The RiboL-PSP-HEPN domain-containing protein from Flavobacteriaceae presents a largely helical site where acidic, basic and amide side chains lie among nonpolar ones. A partner must cover the nonpolar surface while compensating the polar groups that it draws out of water. The partner here is a helical minibinder of 65 residues.

Target sequence: MREFQEKVSGEYRNYRDNFRDSYTYIENYGRNKYKSGNYLDFVAKTTNATEICQNEIAEIIRLDYIKSNANNFNVRPKVKNSTDFLRKEILKKNEQHNYNKSLERALYELLQTIRDNITHYGKFEVSENQYERNFVLIKNASIIANNIVKQIEKLEKE

Starting binder: MSEEEEELEAELEVLMAFKIMLIRRIESAGDSDSEEVRELKKQLRRIVEMIEEVLERMEERRAAQ

The predicted pose of the binder on its target:
Amino acid sequence: MREFQEKVSGEYRNYRDNFRDSYTYIENYGRNKYKSGNYLDFVAKTTNATEICQNEIAEIIRLDYIKSNANNFNVRPKVKNSTDFLRKEILKKNEQHNYNKSLERALYELLQTIRDNITHYGKFEVSENQYERNFVLIKNASIIANNIVKQIEKLEKE
Amino acid sequence: MSEEEEELEAELEVLMAFKIMLIRRIESAGDSDSEEVRELKKQLRRIVEMIEEVLERMEERRAAQ
């Protein structure tokens, strides 16, 4: 038990810190470039993480649906609402011929919701199951956000 | 339909949509040897594994009834 908690805690903090840093980079980029309260709407039009990080998105979505009755995380309304919105946008894109950037924006809204709730994940007493799910959530969110940062960096070199 | 069954079906819908999207991208690439295509095939393999896991869980629920 203690060895598991120590191992996962270190990796969790690494992913959490990377996610927070990556998301802050994205926000600062958007604020500096677009000078608008809707800057993430504009940044989302320039990336396609929903086409690159589908495995990571699927891992996050499954956390909300597979164990919702047993998980404190899965019952938080804002995260569940953001996940449901993303799911609906995925299904819309599959039905439409032309790519619609609203799917990428739905992903950004989920990442923002995760960022807004990041302090709740680290403050609570944890069952091993809840901690494990928070780890999977923050790990995959970190990978997605880092991918977005890399896309932005590539655009900025041009 | 139970809440768990609805959740499994919702997950399956998303996974099938991702599978279709990945297959379309692989087919439109034309050449199967690029690093991009190899990464897409790796993602597709993982999505298929997740679909199989969902289908297995659905069968376990049916057998438990």

The structures and the changes in binding all come from computation, and none has been measured. At the start, the binder's first helix sets V14 and F18 against a region around the target's I90, while its second helix runs past the target's N55, E59 and R62. Each trial makes a substitution in the reference, the best design up to that point, beginning with the starting binder.

The first trial makes L15F in the first helix. Carrying L15F, the binder is predicted to attach about as firmly as before. Leucine only grazes the target's A58, whereas phenylalanine rests against it. Elsewhere, hydrogen bonds form to the target's Q54 and N55, but the salt bridge from binder E11 to target R62 is lost, along with some packing. These changes may offset one another, and leucine stays.

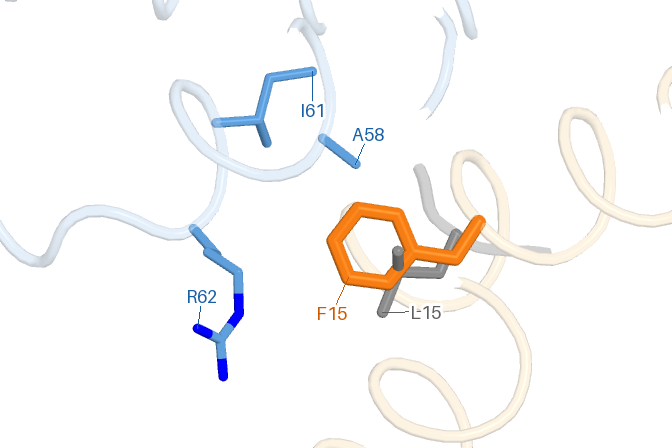
L15F is shown with the old side chain in gray, the new one in orange, and target residues A58, I61 and R62 in blue. Throughout, dashed lines are the polar contacts of just the one model drawn; the text follows the consensus of the predictions, so the two can differ.

The next trial is E11H, also in the first helix. In comparison to the reference, this binder shows a predicted loss of affinity. Histidine lies against the target's R62 and Y65 but gives up the salt bridge that glutamate makes with R62. Binder E53 loses its bridge to R62 as well. Leaving that arginine without these partners probably costs more than new contacts with the target's Y65 and K67 return. The reference is unchanged.

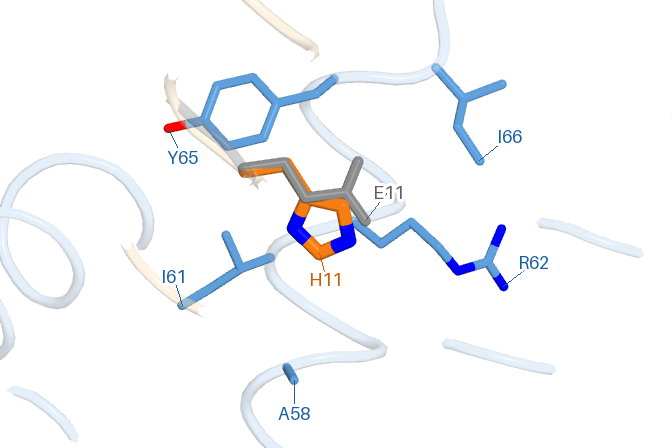
E11H is shown with target residues A58, I61, R62, Y65 and I66.

Q43N shortens an amide side chain in the second helix. Following this substitution, computed binding is reduced. Glutamine reaches the backbone of the target's I52 and forms a hydrogen bond there. Asparagine, one methylene shorter, bonds instead to the target's N55, which both side chains touch. Reach toward the backbone appears to matter, and the substitution is dropped.

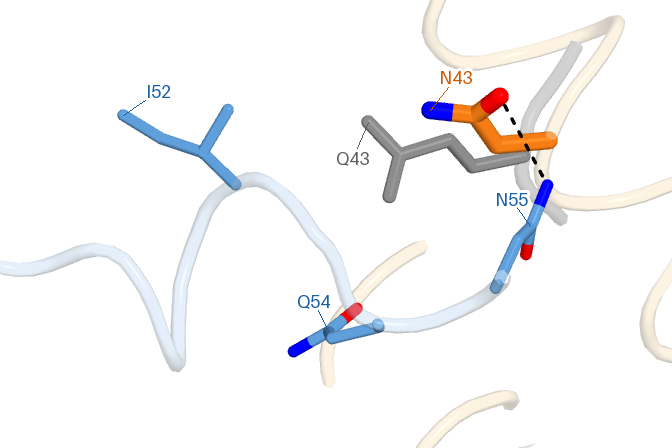
Q43N is shown with target residues I52, Q54 and N55.

Q43R places a longer, positively charged side chain at the same position. Predicted binding with Q43R improves greatly. Arginine keeps the hydrogen bond to the target's I52 backbone and the packing against N55, and adds a salt bridge with the target's E56 and a backbone hydrogen bond to N55. Farther away, binder E7 pairs with target K80, and binder R25 also bonds to the I52 backbone. The likely advantage is that a guanidinium group can donate hydrogen bonds while pairing with a carboxylate. This design becomes the reference.

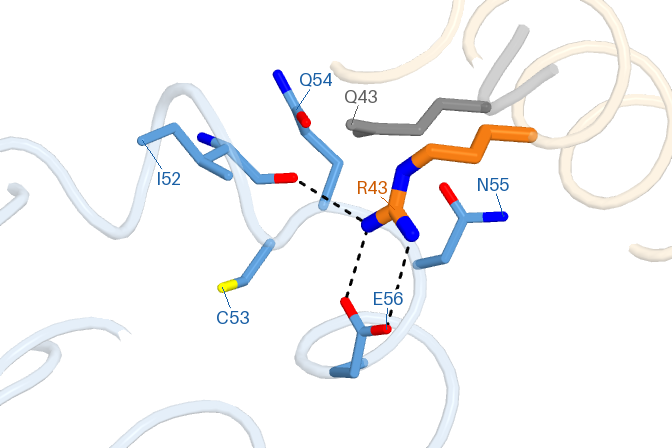
Q43R is shown with target residues I52 through E56.

F18I exchanges a ring in the first helix for a branched aliphatic group. Carrying F18I, the binder is expected to attach less firmly. Phenylalanine touches the target's Q54, I57, A58 and I90, and the smaller isoleucine misses I57. The bridge from binder E7 to target K80 and the bond from binder R43 to target I52 also disappear. Nonpolar character alone seems insufficient without the size and shape of the ring, and F18 stays.

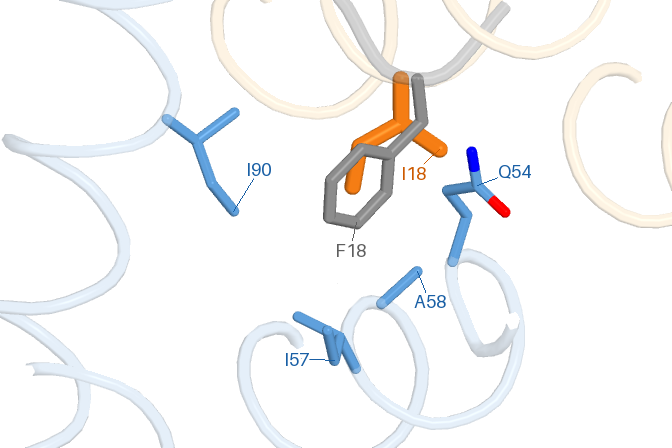
F18I is shown with target residues Q54, I57, A58 and I90.

R43T puts a short hydroxyl side chain in the second helix. Relative to the reference, this binder shows a large loss of predicted affinity. No dependable bound arrangement emerges, so its contacts cannot be read. Threonine has no charge to offer the target's E56 and is presumably too short to reach the I52 backbone as arginine does. R43 is retained.

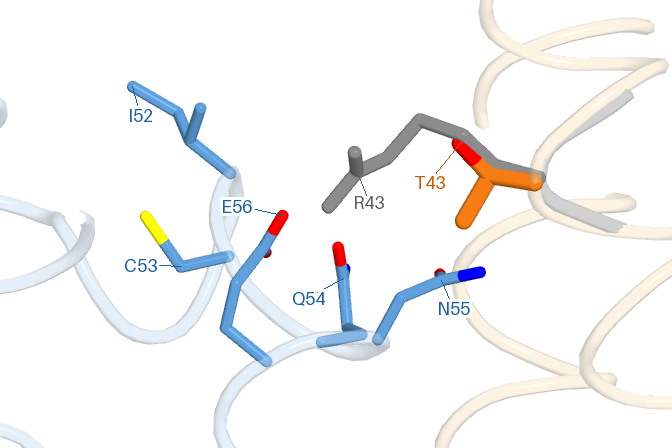
R43T is laid onto the reference pose beside target residues I52 through E56.

V14Q introduces an amide into the first helix. Following V14Q, modelled binding is sharply reduced. Valine nestles against the target's R87 and I90, while the glutamine variant cannot be placed on the target with any certainty. A longer polar group may be hard to fit here, and costly to strip of water. Valine remains.

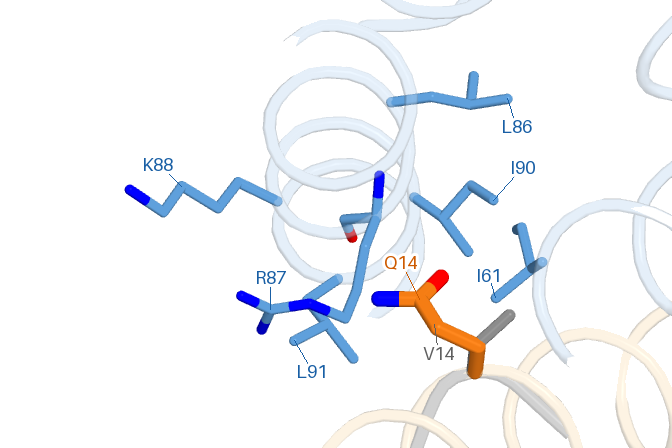
V14Q is laid onto the reference pose among target residues including I61, R87, I90 and L91.

E53D shortens an acid in the second helix. Predicted binding with E53D holds about level. Aspartate forms a salt bridge with the target's R62 just as glutamate does, which suggests that this pairing allows some latitude in length. The reference keeps glutamate.

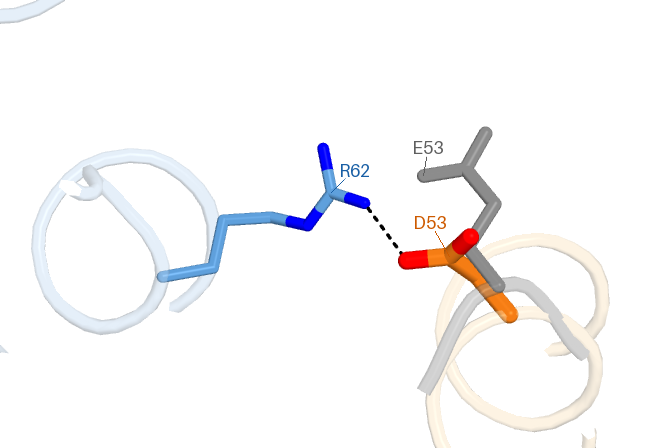
E53D is shown with target residue R62.

L22V trims a nonpolar side chain in the first helix. Carrying L22V, the binder is predicted to attach with roughly equal firmness. Both residues lie against the target's Q54, so leucine's extra length apparently adds little. Binder E11 loses touch with target Y65 without evident cost. The substitution is not carried forward.

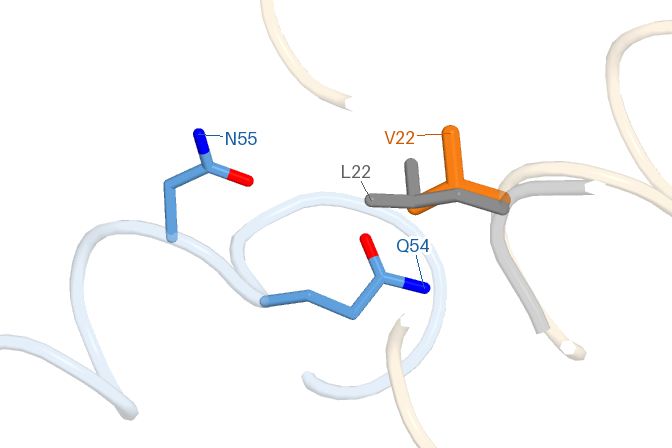
L22V is shown with target residues Q54 and N55.

F18H replaces the phenyl ring in the first helix with imidazole. Compared with the reference, this binder shows a severe loss of computed affinity. Its position on the target is left unresolved. Histidine is aromatic but smaller and more polar, and probably suits the target's I57, A58 and I90 poorly. Together with F18I, this points to a need for both bulk and nonpolar surface, and phenylalanine is kept.

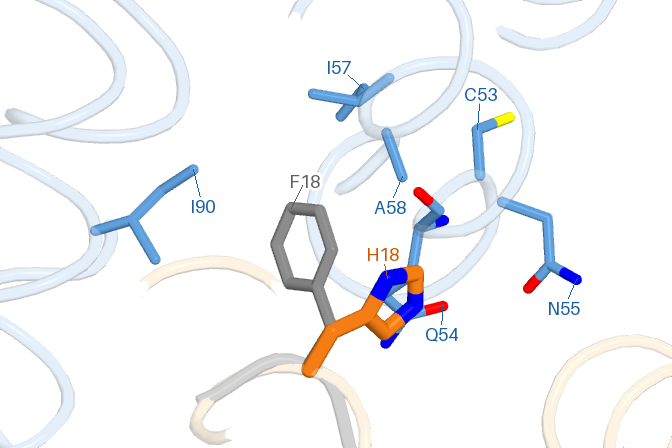
F18H is laid onto the reference pose among target residues including Q54, I57, A58 and I90.

R24H alters a basic residue late in the first helix. Following R24H, predicted binding is essentially unaltered. Arginine only brushes the target's H97, and histidine makes no lasting contact, so there seems to be little at stake. The reference stands.

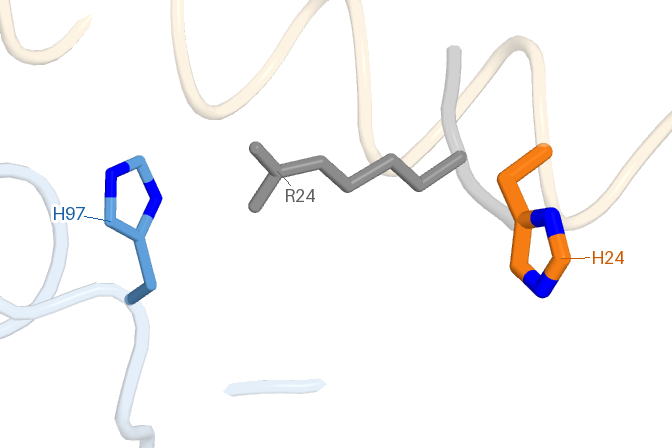
R24H is shown with target residue H97.

R43L puts a hydrocarbon side chain in place of the arginine in the second helix. Modelled binding with R43L worsens greatly. The calculation settles on no trustworthy complex. Leucine's side chain can neither bond to the target's I52 backbone nor pair with E56, and any packing it might offer is apparently no substitute. Arginine stays.

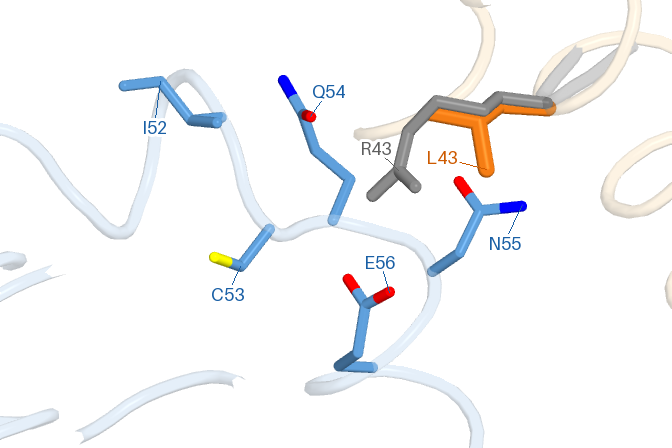
R43L is laid onto the reference pose beside target residues I52 through E56.

E13T removes a negative charge from the first helix. Carrying E13T, the binder is expected to attach about as firmly as the reference. Threonine preserves glutamate's contact with the target's L91, which plausibly depends on side-chain carbons more than on charge. Glutamate is retained.

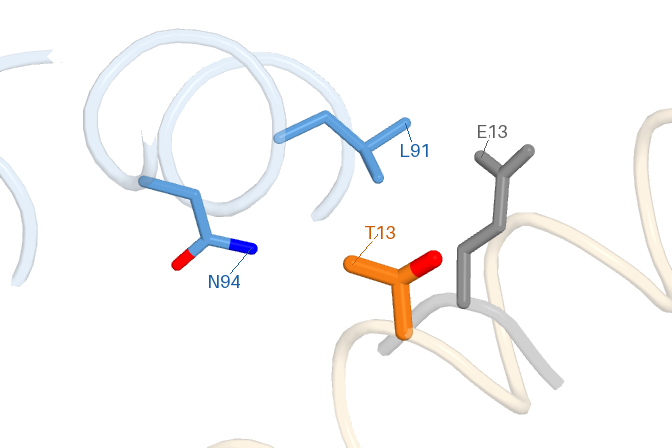
E13T is shown with target residues L91 and N94.

E11H is now tried in the reference that contains R43. In comparison to that reference, the binder shows a predicted gain in affinity. Here glutamate touches the target's R62 and Y65 but makes no salt bridge, and histidine shifts the contact to I61 and Y65. Binder E53 keeps its bridge to target R62, while binder R57 no longer crowds that like charge. The contrast with the earlier trial may arise because the ring now gains nonpolar contact without breaking an ion pair. E11H joins Q43R in the reference.

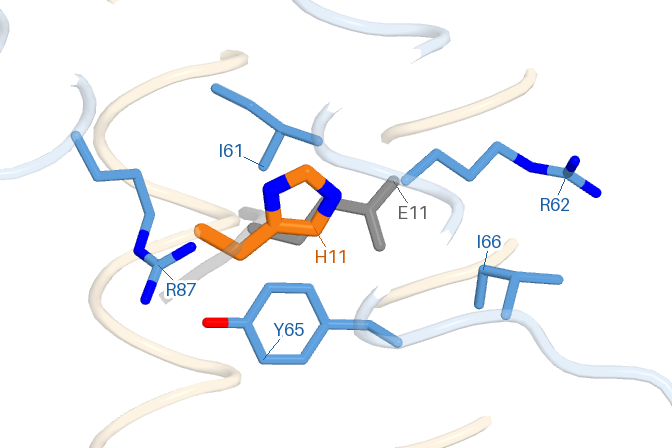
E11H is shown with target residues I61, R62, Y65, I66 and R87.

I47H places a polar ring in the second helix. Following I47H, computed binding is greatly reduced. Isoleucine packs against the target's N55, whereas histidine forms a hydrogen bond with it. Contacts shift elsewhere: although some new packing appears, binder H11 leaves target Y65, binder M21 leaves target Q54, and binder R25 loses its bond to the target's I52 backbone. The new hydrogen bond seems to come at the expense of the wider fit, and I47 stays.

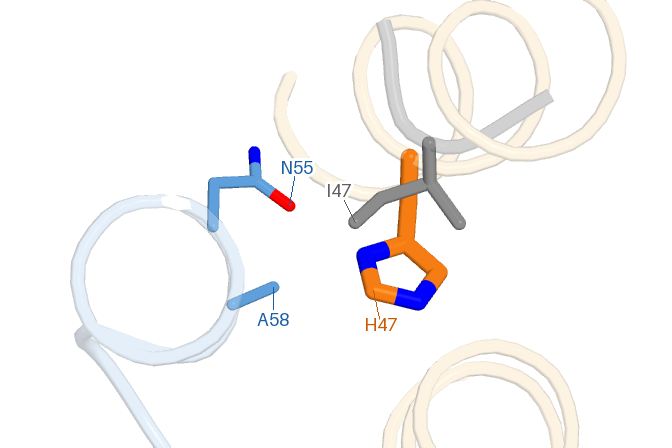
I47H is shown with target residues N55 and A58.

A17I enlarges a small residue in the first helix. Predicted binding with A17I stays about the same. Alanine scarcely reaches the target's N94, while isoleucine rests against both I90 and N94. The contacts do not explain why this brings no gain. The reference keeps alanine.

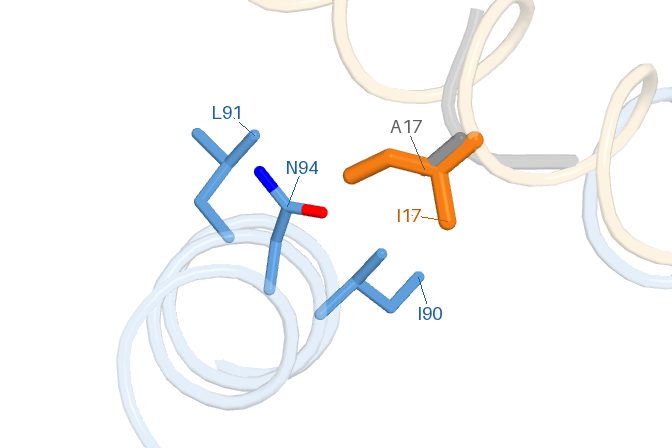
A17I is shown with target residues I90, L91 and N94.

A10E adds an acid to the first helix. Carrying A10E, the binder is predicted to attach more firmly. Alanine only skims the target's R87 and L91. Glutamate lies along both and forms salt bridges with the target's R87 and K88, although binder E7 loses contact with target Y65. Its methylenes and terminal charge appear well matched to a patch where a leucine adjoins basic residues. The substitution is kept.

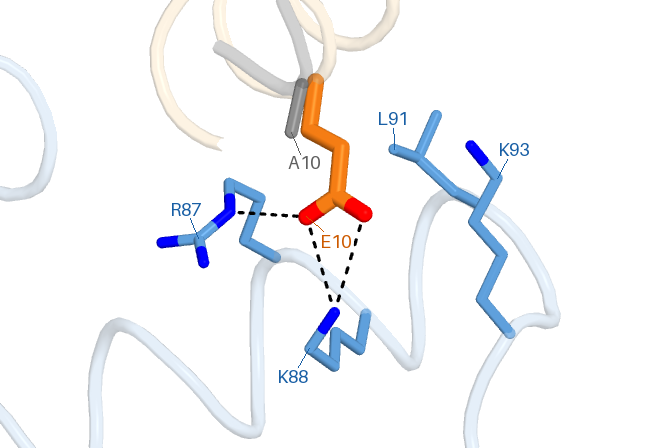
A10E is shown with target residues R87, K88, L91 and K93.

The best design overall is A10E+H11-bearing Q43R, that is, A10E+E11H+Q43R. It is predicted to bind far better than the starting binder, and its modelled interface is well defined.

Final binder: MSEEEEELEEHLEVLMAFKIMLIRRIESAGDSDSEEVRELKKRLRRIVEMIEEVLERMEERRAAQ

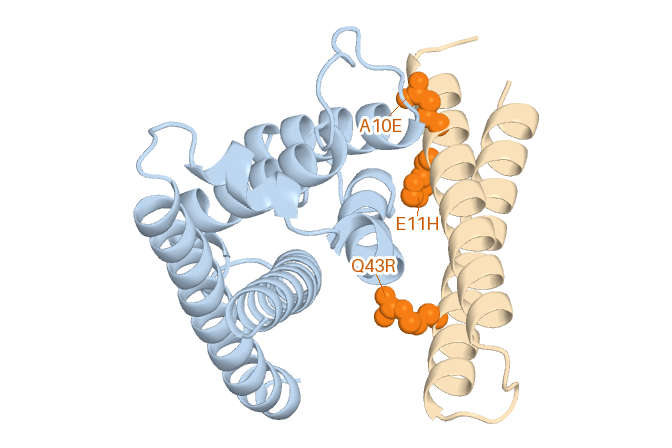
The final complex is shown with the target in pale blue, the binder in pale orange, and the side chains introduced by A10E+E11H+Q43R as orange spheres.

For this target, the predictions favor a nonpolar center flanked by complementary charges. At the center, binder position 18 needs a large nonpolar ring against the target's I57, A58 and I90. Valine suits binder position 14, beside the target's R87 and I90, and isoleucine suits position 47, against the target's N55. On one flank, binder position 43 does best with arginine, long enough to reach both the target's I52 backbone and E56. On the other, glutamate at binder position 10 meets the target's R87 and K88. Histidine at binder position 11, against the target's I61 and Y65, is favored only in the later setting, where it costs no salt bridge to R62.

Binder positions 13, 15, 17, 22, 24 and 53 tolerate the substitutions tried without clear benefit. The predictions disfavor polar replacements at binder positions 14, 18 and 47, a smaller side chain at 18, a short or nonpolar one at 43, and changes that deprive the target's R62 of its acidic partners.